The target is elongation factor Ts from Cyanophyceae, the cyanobacteria, and the sequence shown may be only one domain of it. In cells, this protein helps recycle the elongation factor Tu during protein synthesis.

Target sequence: MNYATVEGQKMARIPAQLVKQLRELTGARVMDCKRALQESQGNLESAIALLREKDLIRAEGLQQNEANQGIVESYIHSNKSIGVLIEVNCQTDFVARSATFQELARNLAMQIAAIPVESVESLLSQTYIRDSQVTVKELLDRYSAAAGEAIQVKRFSRFGLS

The site combines a helix running from E103 to A114, strand residues Y75 and I82, and several loops. The loops supply H77, S78 and S81 on one side, and I115, P116 and the stretch from Q126 to S132 on the other. It offers greasy patches at M110, I115 and I129, positive charge at R106 and R130, and polar groups around H77 and S78.

The binder is a small helical protein of 87 residues.

Starting binder: MSEEEEKLLREILMLLVKAKYELLMLAVKGKISEEEAYKRADEMAERLFKEYGVPPAYRRKIYQGMDIVADYALEQAEEEAEEEEEQ

Structure prediction before any mutation:
């Protein structure tokens, strides 16, 4: 696909606010964000995917205060005798808000509730209840590859009535 | 309790929790009834408890894990059915 012609000029005006938003989400350089938005016809999610594919997302350009985006998710069993809180980290707010990421966190909280473990390392070595062909570590690696950023379990707590 | 005994009990826990999950998924698919799924899971658990001498406190832990996955399997099935209806 060649953008050297009239098509590139038709997309010459990308709103500055959209470029800023993409930079805040990805840490990519301004010109890379602009090109990605031009190539994706102003679609933010497509532009993020393009930057990720080209490996142009930069950790140092994201808010350095925390490379630890993510969520805290819970699982409370219906009889309220067992509860789990888990912190699952990623690098961008975009991934943290995704349904896929949030479902992952809840599934892992359920697994910790069902099969108690002493540490994150022990959790990672368990087979995943919903797919016995993979360990939790392998599951996280698949999610990290699909998202284009590191996804990890930071910590968890499990409470159970004695 | 020895480290080997704890490892064995953990393996039994994992086996029974996974078996319960799979039986409930068969029930969700209509291959067996929910009643049959619970019955088979309980029978398997009781057999292993006898065979390996599983302590009562650990039996409670195993049943708790089995209950959790059963609830989760049924909740997951309800969510999938709702998504299919919205298509």
């Amino acid at each position: 696909m060649n953008y050297a012609t009239v098509e590139g000029q038709k997309m010459a005006r990308i709103p500055a606010q959209l470029v800023k938003q993409l930079r805040e989400l990805t840490g990519a350089r301004v010109m890379d964000c602009k090109r990605a938005l031009q190539e994706s016809q102003g679609n933010l999610e497509s532009a993020i995917a393009l930057l990720r594919e080209k490996d142009l997302i930069r950790a140092e350009g994201l808010q350095q205060n925390e490379a630890n985006q993510g969520i805290v998710e819970s699982y409370i069993h219906s009889n309220k005798s067992i509860g789990v809180l888990i912190e699952v980290n990623c690098q961008t707010d975009f991934v943290a808000r995704s349904a896929t990421f949030q479902e992952l966190a809840r599934n892992l909280a359920m697994q910790i509730a069902a099969i108690p473990v002493e540490s994150v390392e022990s959790l990672l070595s368990q087979t995943y209840i919903r797919d016995s062909q993979v360990t939790v570590k392998e599951l996280l690696d698949r999610y990290s590859a699909a998202a284009g950023e590191a996804i990890q379990v930071k910590r968890f707590s499990r409470f159970g009535l004695s | 309790m020895s480290e080997e005994e704890e490892k064995l009990l953990r393996e039994i826990l994992m086996l029974l929790v996974k078996a319960k999950y799979e039986l409930l998924m068969l029930a969700v698919k209509g291959k067996i009834s929910e009643e049959e799924a619970y019955k088979r899971a309980d029978e398997m658990a009781e057999r292993l408890f006898k065979e390996y001498g599983v302590p009562p406190a650990y039996r409670r832990k195993i049943y708790q894990g089995m209950d959790i996955v059963a609830d989760y399997a049924l909740e997951q099935a309800e969510e999938e059915a709702e998504e299919e209806e919205e298509q």

Two of its helices meet the target. On helix 1, L13, M14 and V17 rest against I115, while Y21 covers I129 and R130. On helix 3, I68 and Y72 lie over the target's helix, and D71 hydrogen-bonds to S78.

All structures here are computed, and so is every verdict on whether an edit strengthens, weakens or preserves binding; nothing has been measured. Each mutant is compared with the parent, the best design so far, and replaces it only if the modelled interaction gets stronger.

The opening mutant carries Q64M + I68V + V69L, all on helix 3. Its modelled interaction gets weaker, so the parent stays. M64 still touches I82, but V68 gives up I82 and M110, and L69 holds I129 only loosely where V69 sat firmly against it. Y72 also loses its hydrogen bond to N107. Perhaps the bulkier leucine suits position 69 less well, but the trio cannot assign blame.

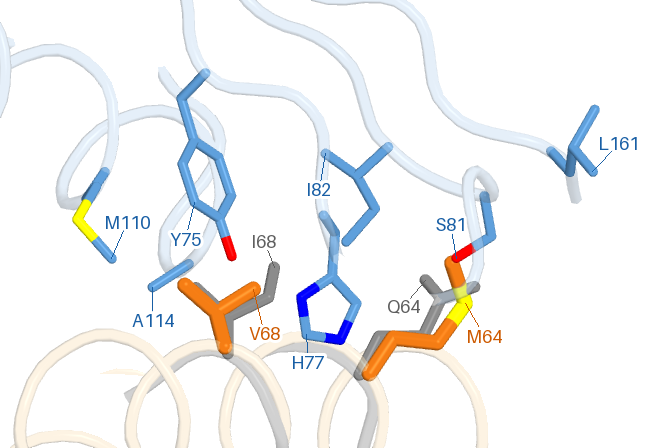
Q64M and I68V in close-up, with old side chains gray, new ones orange and target residues including Y75, H77, I82 and M110 blue. Each close-up shows one of several predicted models, with close polar atoms joined by dashes; the text goes by what most predictions agree on, which may be fewer bonds.

Next comes I68V + D71E + Y72F, and here the modelled interaction gets stronger, making this mutant the new parent. V68 again gives up I82 and M110. E71 keeps the hydrogen bond to S78 and adds others to Y75 and H77. F72 loses the hydrogen bond to N107 but reaches I129 and R130. The longer acid may help by reaching more polar partners, though the edits were not tested apart.

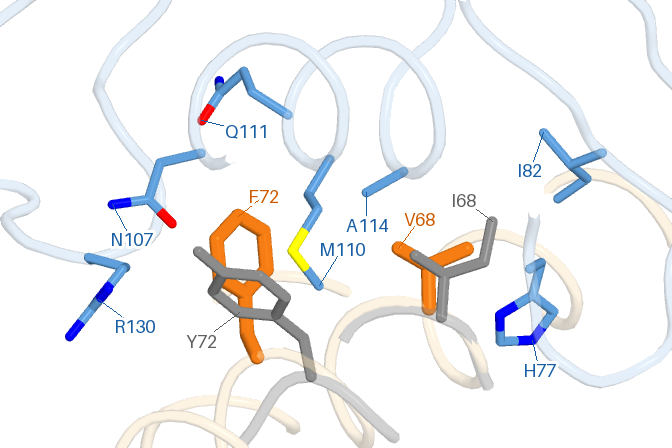
I68V and Y72F beside target residues H77, I82, N107, M110 and R130.

K18I + E22R + D67S changes two residues on helix 1 and one on helix 3. The modelled interaction gets stronger again, and all three edits carry forward. K18 had hydrogen-bonded to S132; I18 instead lies against T127 and S132. R22 has no steady partner on the target, and S67 keeps D67's hydrogen bond to H77. Nearby, M14 gains Q126 and T127, while R10 and K61 lose contacts with P116. Charge and shape change together, so the contacts do not single out a cause.

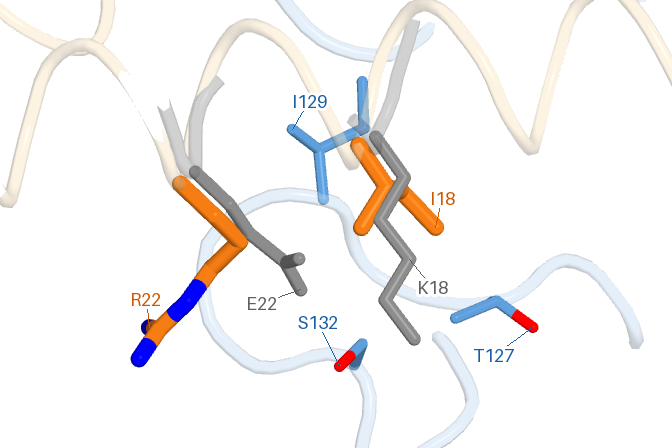
K18I and E22R near target residues T127, I129 and S132.

With I18R + S67R + E71L, the modelled interaction gets much weaker, and the parent is kept. R18 and R67 make only loose contact, and S67's hydrogen bond to H77 disappears. L71 loses E71's hydrogen bonds to Y75, H77 and S78. A likely contributor is that leucine's side chain cannot hydrogen-bond, but three edits share this result.

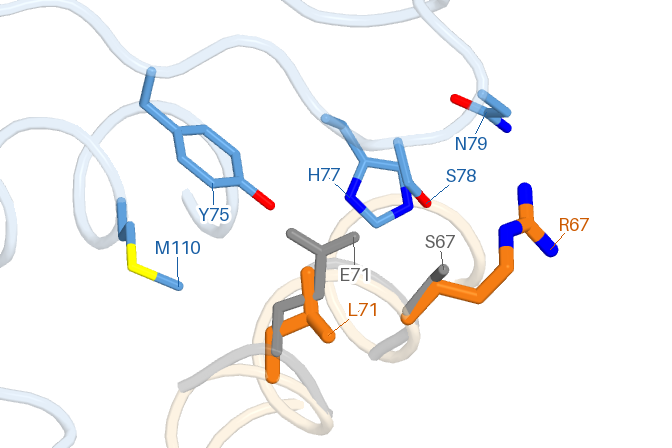
S67R and E71L beside target residues Y75, H77, S78, N79 and M110.

The mutant L13S + V68I + E71A also has a weaker modelled interaction, so the parent remains. I68 regains I82, yet S13 only grazes I115, which L13 had covered, and A71 drops the whole hydrogen-bond network of E71. Both S13 and A71 are smaller than what they replace, which probably costs contact.

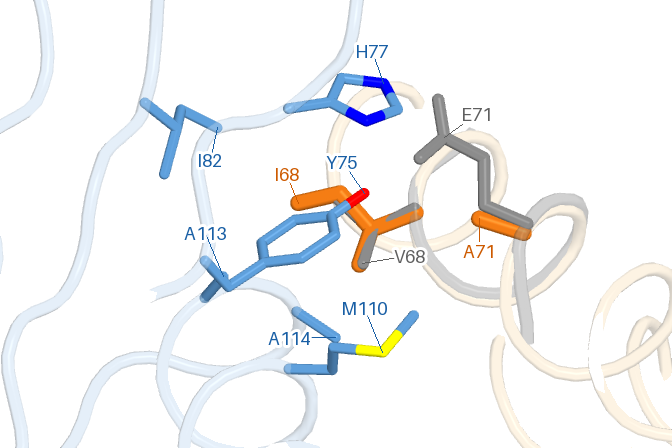
V68I and E71A, with the old binder laid over the new model, near target residues Y75, H77, I82 and M110.

In E71D + E75R + E79K, charges are rearranged along helix 3, and the modelled interaction stays about the same; the parent is unchanged. D71 keeps hydrogen bonds to Y75 and H77 but loses those to S78. R75 trades a salt bridge with the target's R106 for a clash of like charges. K79 does the reverse with E103, turning repulsion into a salt bridge, though it gives up R130. These charge effects may roughly cancel.

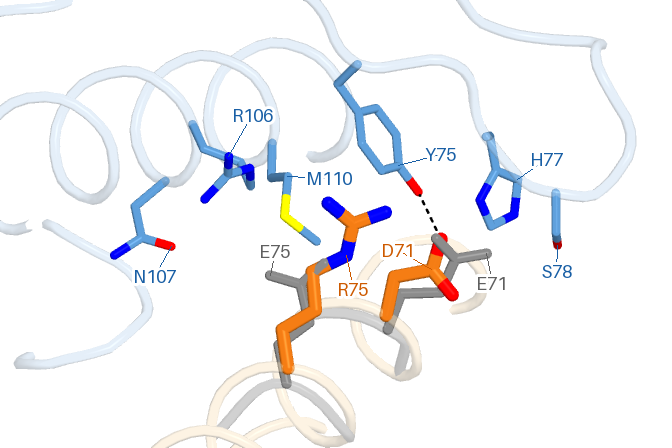
E71D and E75R alongside target residues Y75, H77, S78, R106 and M110.

R60K is a single edit near the start of helix 3, and it leaves the modelled interaction about level, so the parent stands. R60 makes only passing contact with S162, the target's last residue. K60 sits closer and hydrogen-bonds to the backbone of S162. Why that extra contact brings no predicted gain is not clear from the model.

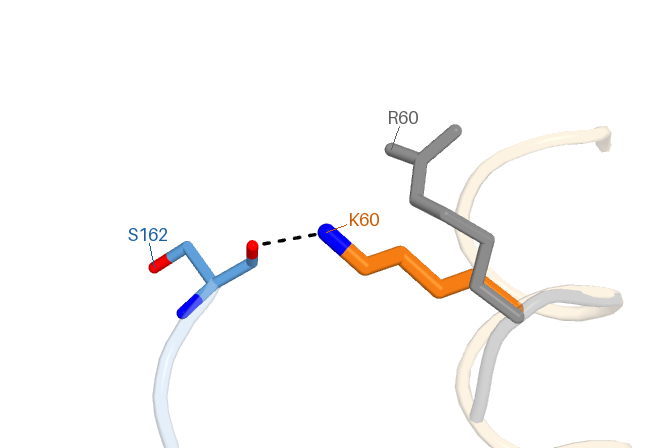
R60K next to target residue S162.

Y21A strips helix 1 of a large aromatic side chain, and the modelled interaction gets much weaker. The parent keeps its tyrosine. Y21 lies across I129 and R130, whereas A21 has no steady contact with the target, and F72 loses N107 as well. As the only edit, it points to a real need, in the model, for bulk at this position.

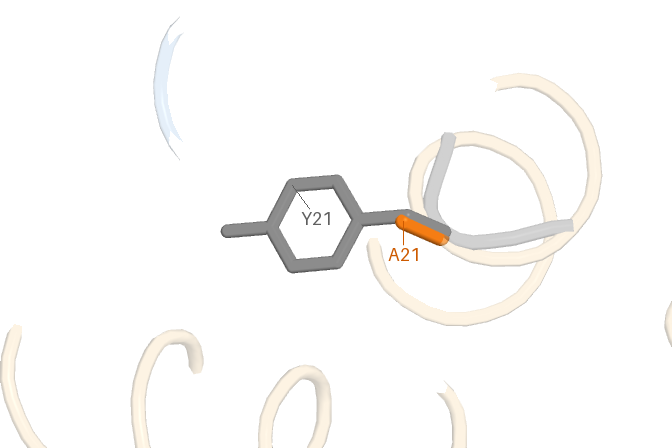
Y21A with the old binder laid over the new model; no target residue is close enough to be drawn.

For I18L + V68L + F72Y, the modelled interaction gets much weaker too, and the parent holds. The contacts look surprisingly healthy. L18 swaps S132 for I129, L68 adds I82, and Y72 keeps F72's neighbors while hydrogen-bonding to the backbone of N107. Nothing in that list explains so large a drop.

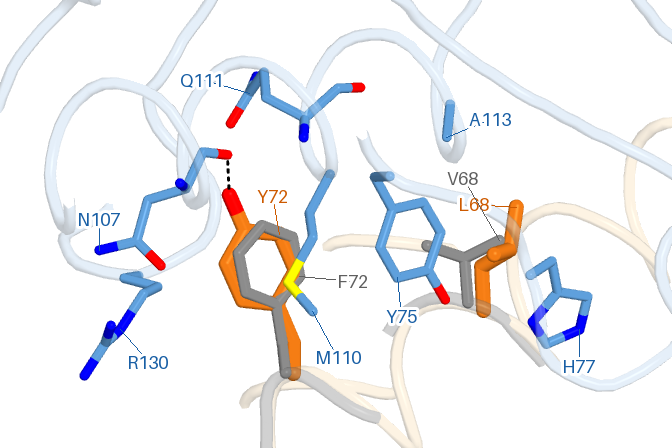
V68L and F72Y against target residues Y75, H77, N107, M110 and R130.

R60H returns to the edge of the site, and the modelled interaction is essentially unchanged, so the parent is retained. H60 touches S162 as lightly as R60 does. With so little contact before or after, a small effect is unsurprising.

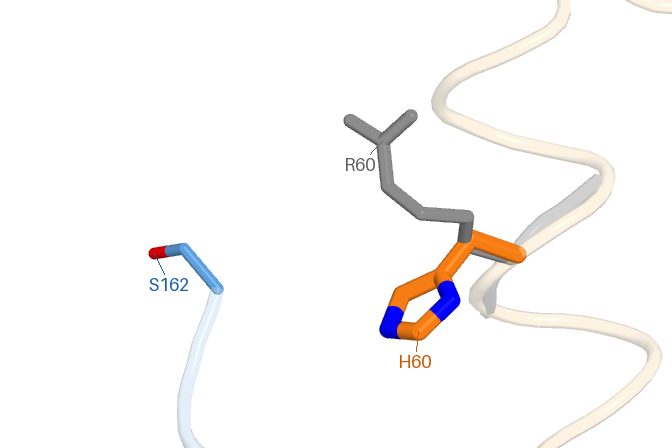
R60H next to target residue S162.

The trio I18Q + S67L + E71I makes the modelled interaction much weaker, and the parent stays in place. Q18 hydrogen-bonds to the backbone of Y128 but leaves T127 and S132. L67 loses the hydrogen bond to H77, and I71 exchanges all of E71's hydrogen bonds for contact with M110. Placing greasy side chains at 67 and 71, beside polar partners, probably hurts, though Q18 may share the cost.

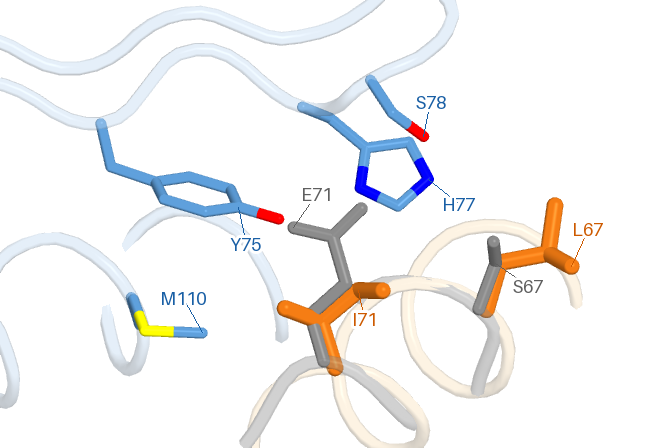
S67L and E71I near target residues Y75, H77, S78 and M110.

L13Q + I18V + G65A yields a weaker modelled interaction, leaving the parent as it was. Q13 still rests on I115, and A65 gains a contact with A114 that glycine barely had. V18 keeps S132 but loses T127, perhaps because valine is shorter than isoleucine. That is one candidate, not an isolated cause.

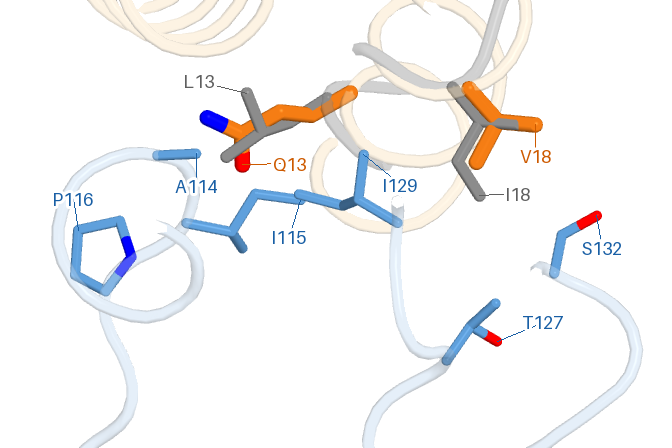
L13Q and I18V near target residues A114, I115, T127 and S132.

Q64E adds a negative charge on helix 3, and the modelled interaction holds steady; the parent does not change. Both Q64 and E64 sit loosely by I82 and L161. Neither side chain has a firm partner, which may be why the charge matters little.

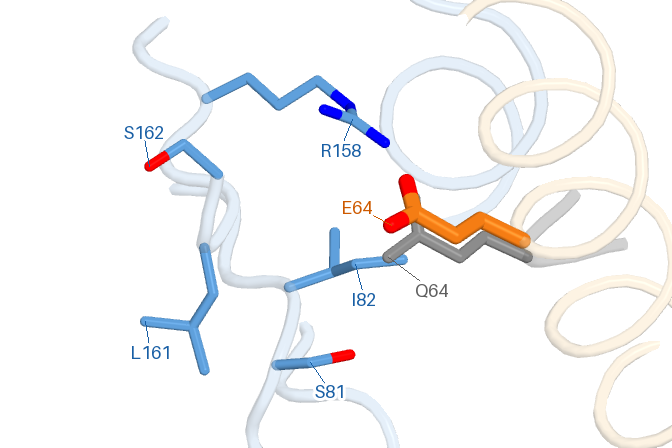
Q64E near target residues I82, R158, L161 and S162.

V68I + E71D + F72Y restores the starting residues at three positions, while I18, R22 and S67 stay. The modelled interaction comes out about the same, so the parent is kept. I68 recovers I82 and M110, D71 holds only H77 and S78, and Y72 regains its hydrogen bond to N107. The opposite changes had helped in the earlier background, so their predicted value seems to depend on the rest of the binder.

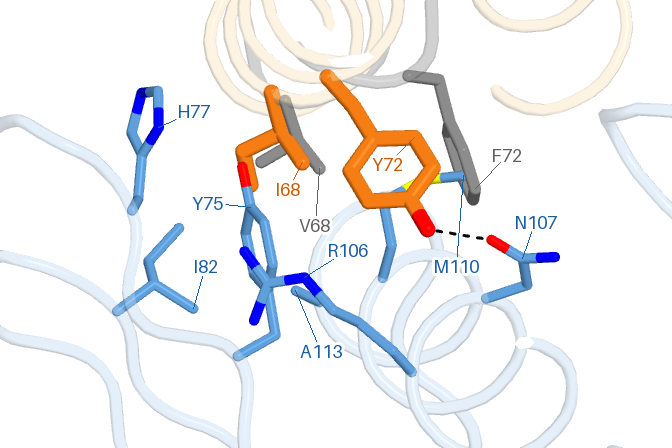
V68I and F72Y beside target residues Y75, I82, R106, N107 and M110.

In Y21F + V68I + F72Y, the modelled interaction gets weaker, and the parent survives. F21 still covers I129 and R130, I68 adds I82, and Y72 hydrogen-bonds to the backbone of N107. Removing the hydroxyl of Y21 may matter, but the listed contacts do not show why this combination falls behind.

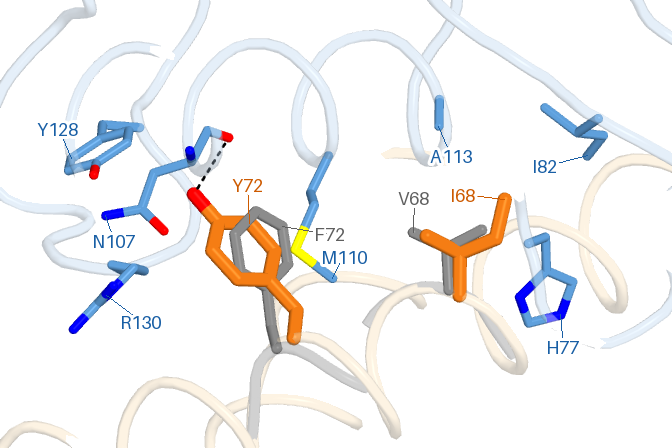
V68I and F72Y near target residues H77, I82, N107, M110 and R130.

F72W is a lone edit on helix 3, and with it the modelled interaction gets stronger, so W72 enters the parent. F72 already covers N107, M110, I129 and R130. W72 keeps all four, extends to Q111 and Y128, and hydrogen-bonds to N107. The larger aromatic surface, with a polar group in it, plausibly suits this mixed patch.

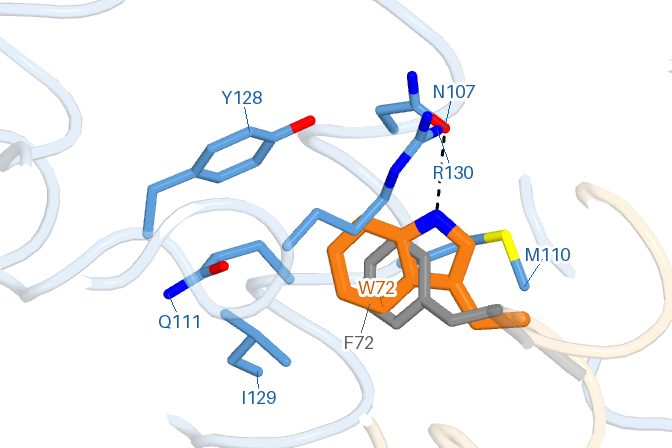
F72W among target residues N107, M110, Q111, Y128, I129 and R130.

L13H, on helix 1, leaves the modelled interaction about where it was, and the parent keeps L13. H13 stays against I115 and hydrogen-bonds to the backbone of A114. Meanwhile M14 loses T127, V17 loses I115, and E71 loses its hydrogen bond to the backbone of S78. Those gains and losses may offset one another.

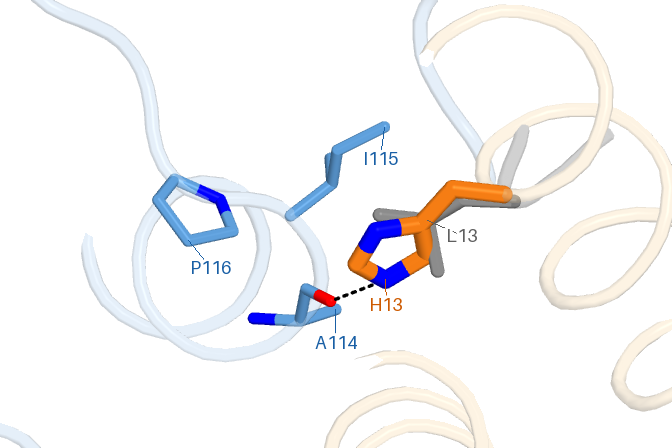
L13H near target residues A114, I115 and P116.

The overall best is therefore the parent with W72, which carries K18I + E22R + D67S + I68V + D71E + Y72W relative to the start. Its modelled interaction is much stronger than the starting design's, and the predicted interface is a confident one.

Final binder: MSEEEEKLLREILMLLVIAKYRLLMLAVKGKISEEEAYKRADEMAERLFKEYGVPPAYRRKIYQGMSVVAEWALEQAEEEAEEEEEQ

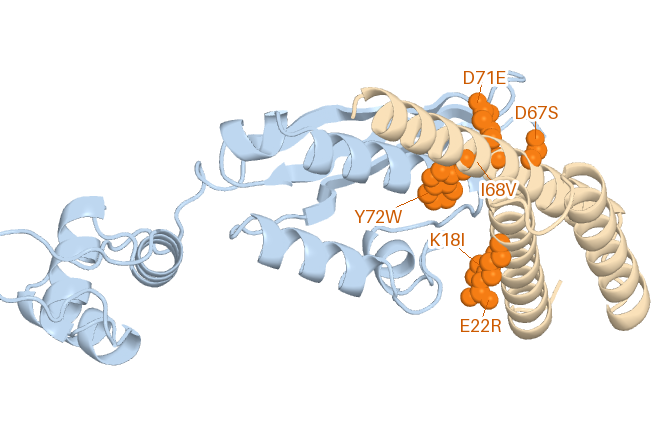
The whole final complex, with the target pale blue, the binder pale orange and the side chains that differ from the start as orange spheres.

What does this target want from a binder? The predictions favor a broad aromatic cover over I129 and R130. Position 72 does best with tryptophan, which beats phenylalanine on its own. Position 21 needs more than alanine; phenylalanine there appears only in a weaker trio, so the value of tyrosine's hydroxyl remains open.

Around Y75, H77 and S78, the predictions favor an acid at 71. Leucine, alanine and isoleucine all sit in weaker combinations, while aspartate appears in two that hold level. Serine at 67 keeps a hydrogen bond to H77, and arginine or leucine there appears only in much weaker trios, each of which also alters 18 and 71.

On helix 1, isoleucine at 18 is the best choice seen, though never tested alone; arginine, leucine, glutamine and valine all arrive in weaker groups. Position 13 should cover I115, where leucine and histidine score alike and serine and glutamine come with losses. At 68, valine and isoleucine both look workable, while leucine is found only in a much weaker trio.

Positions 60 and 64 tolerate the single swaps tried and offer little leverage. The main things to avoid are losing bulk at 21 and, more tentatively, putting greasy side chains at 71, where the target presents polar partners.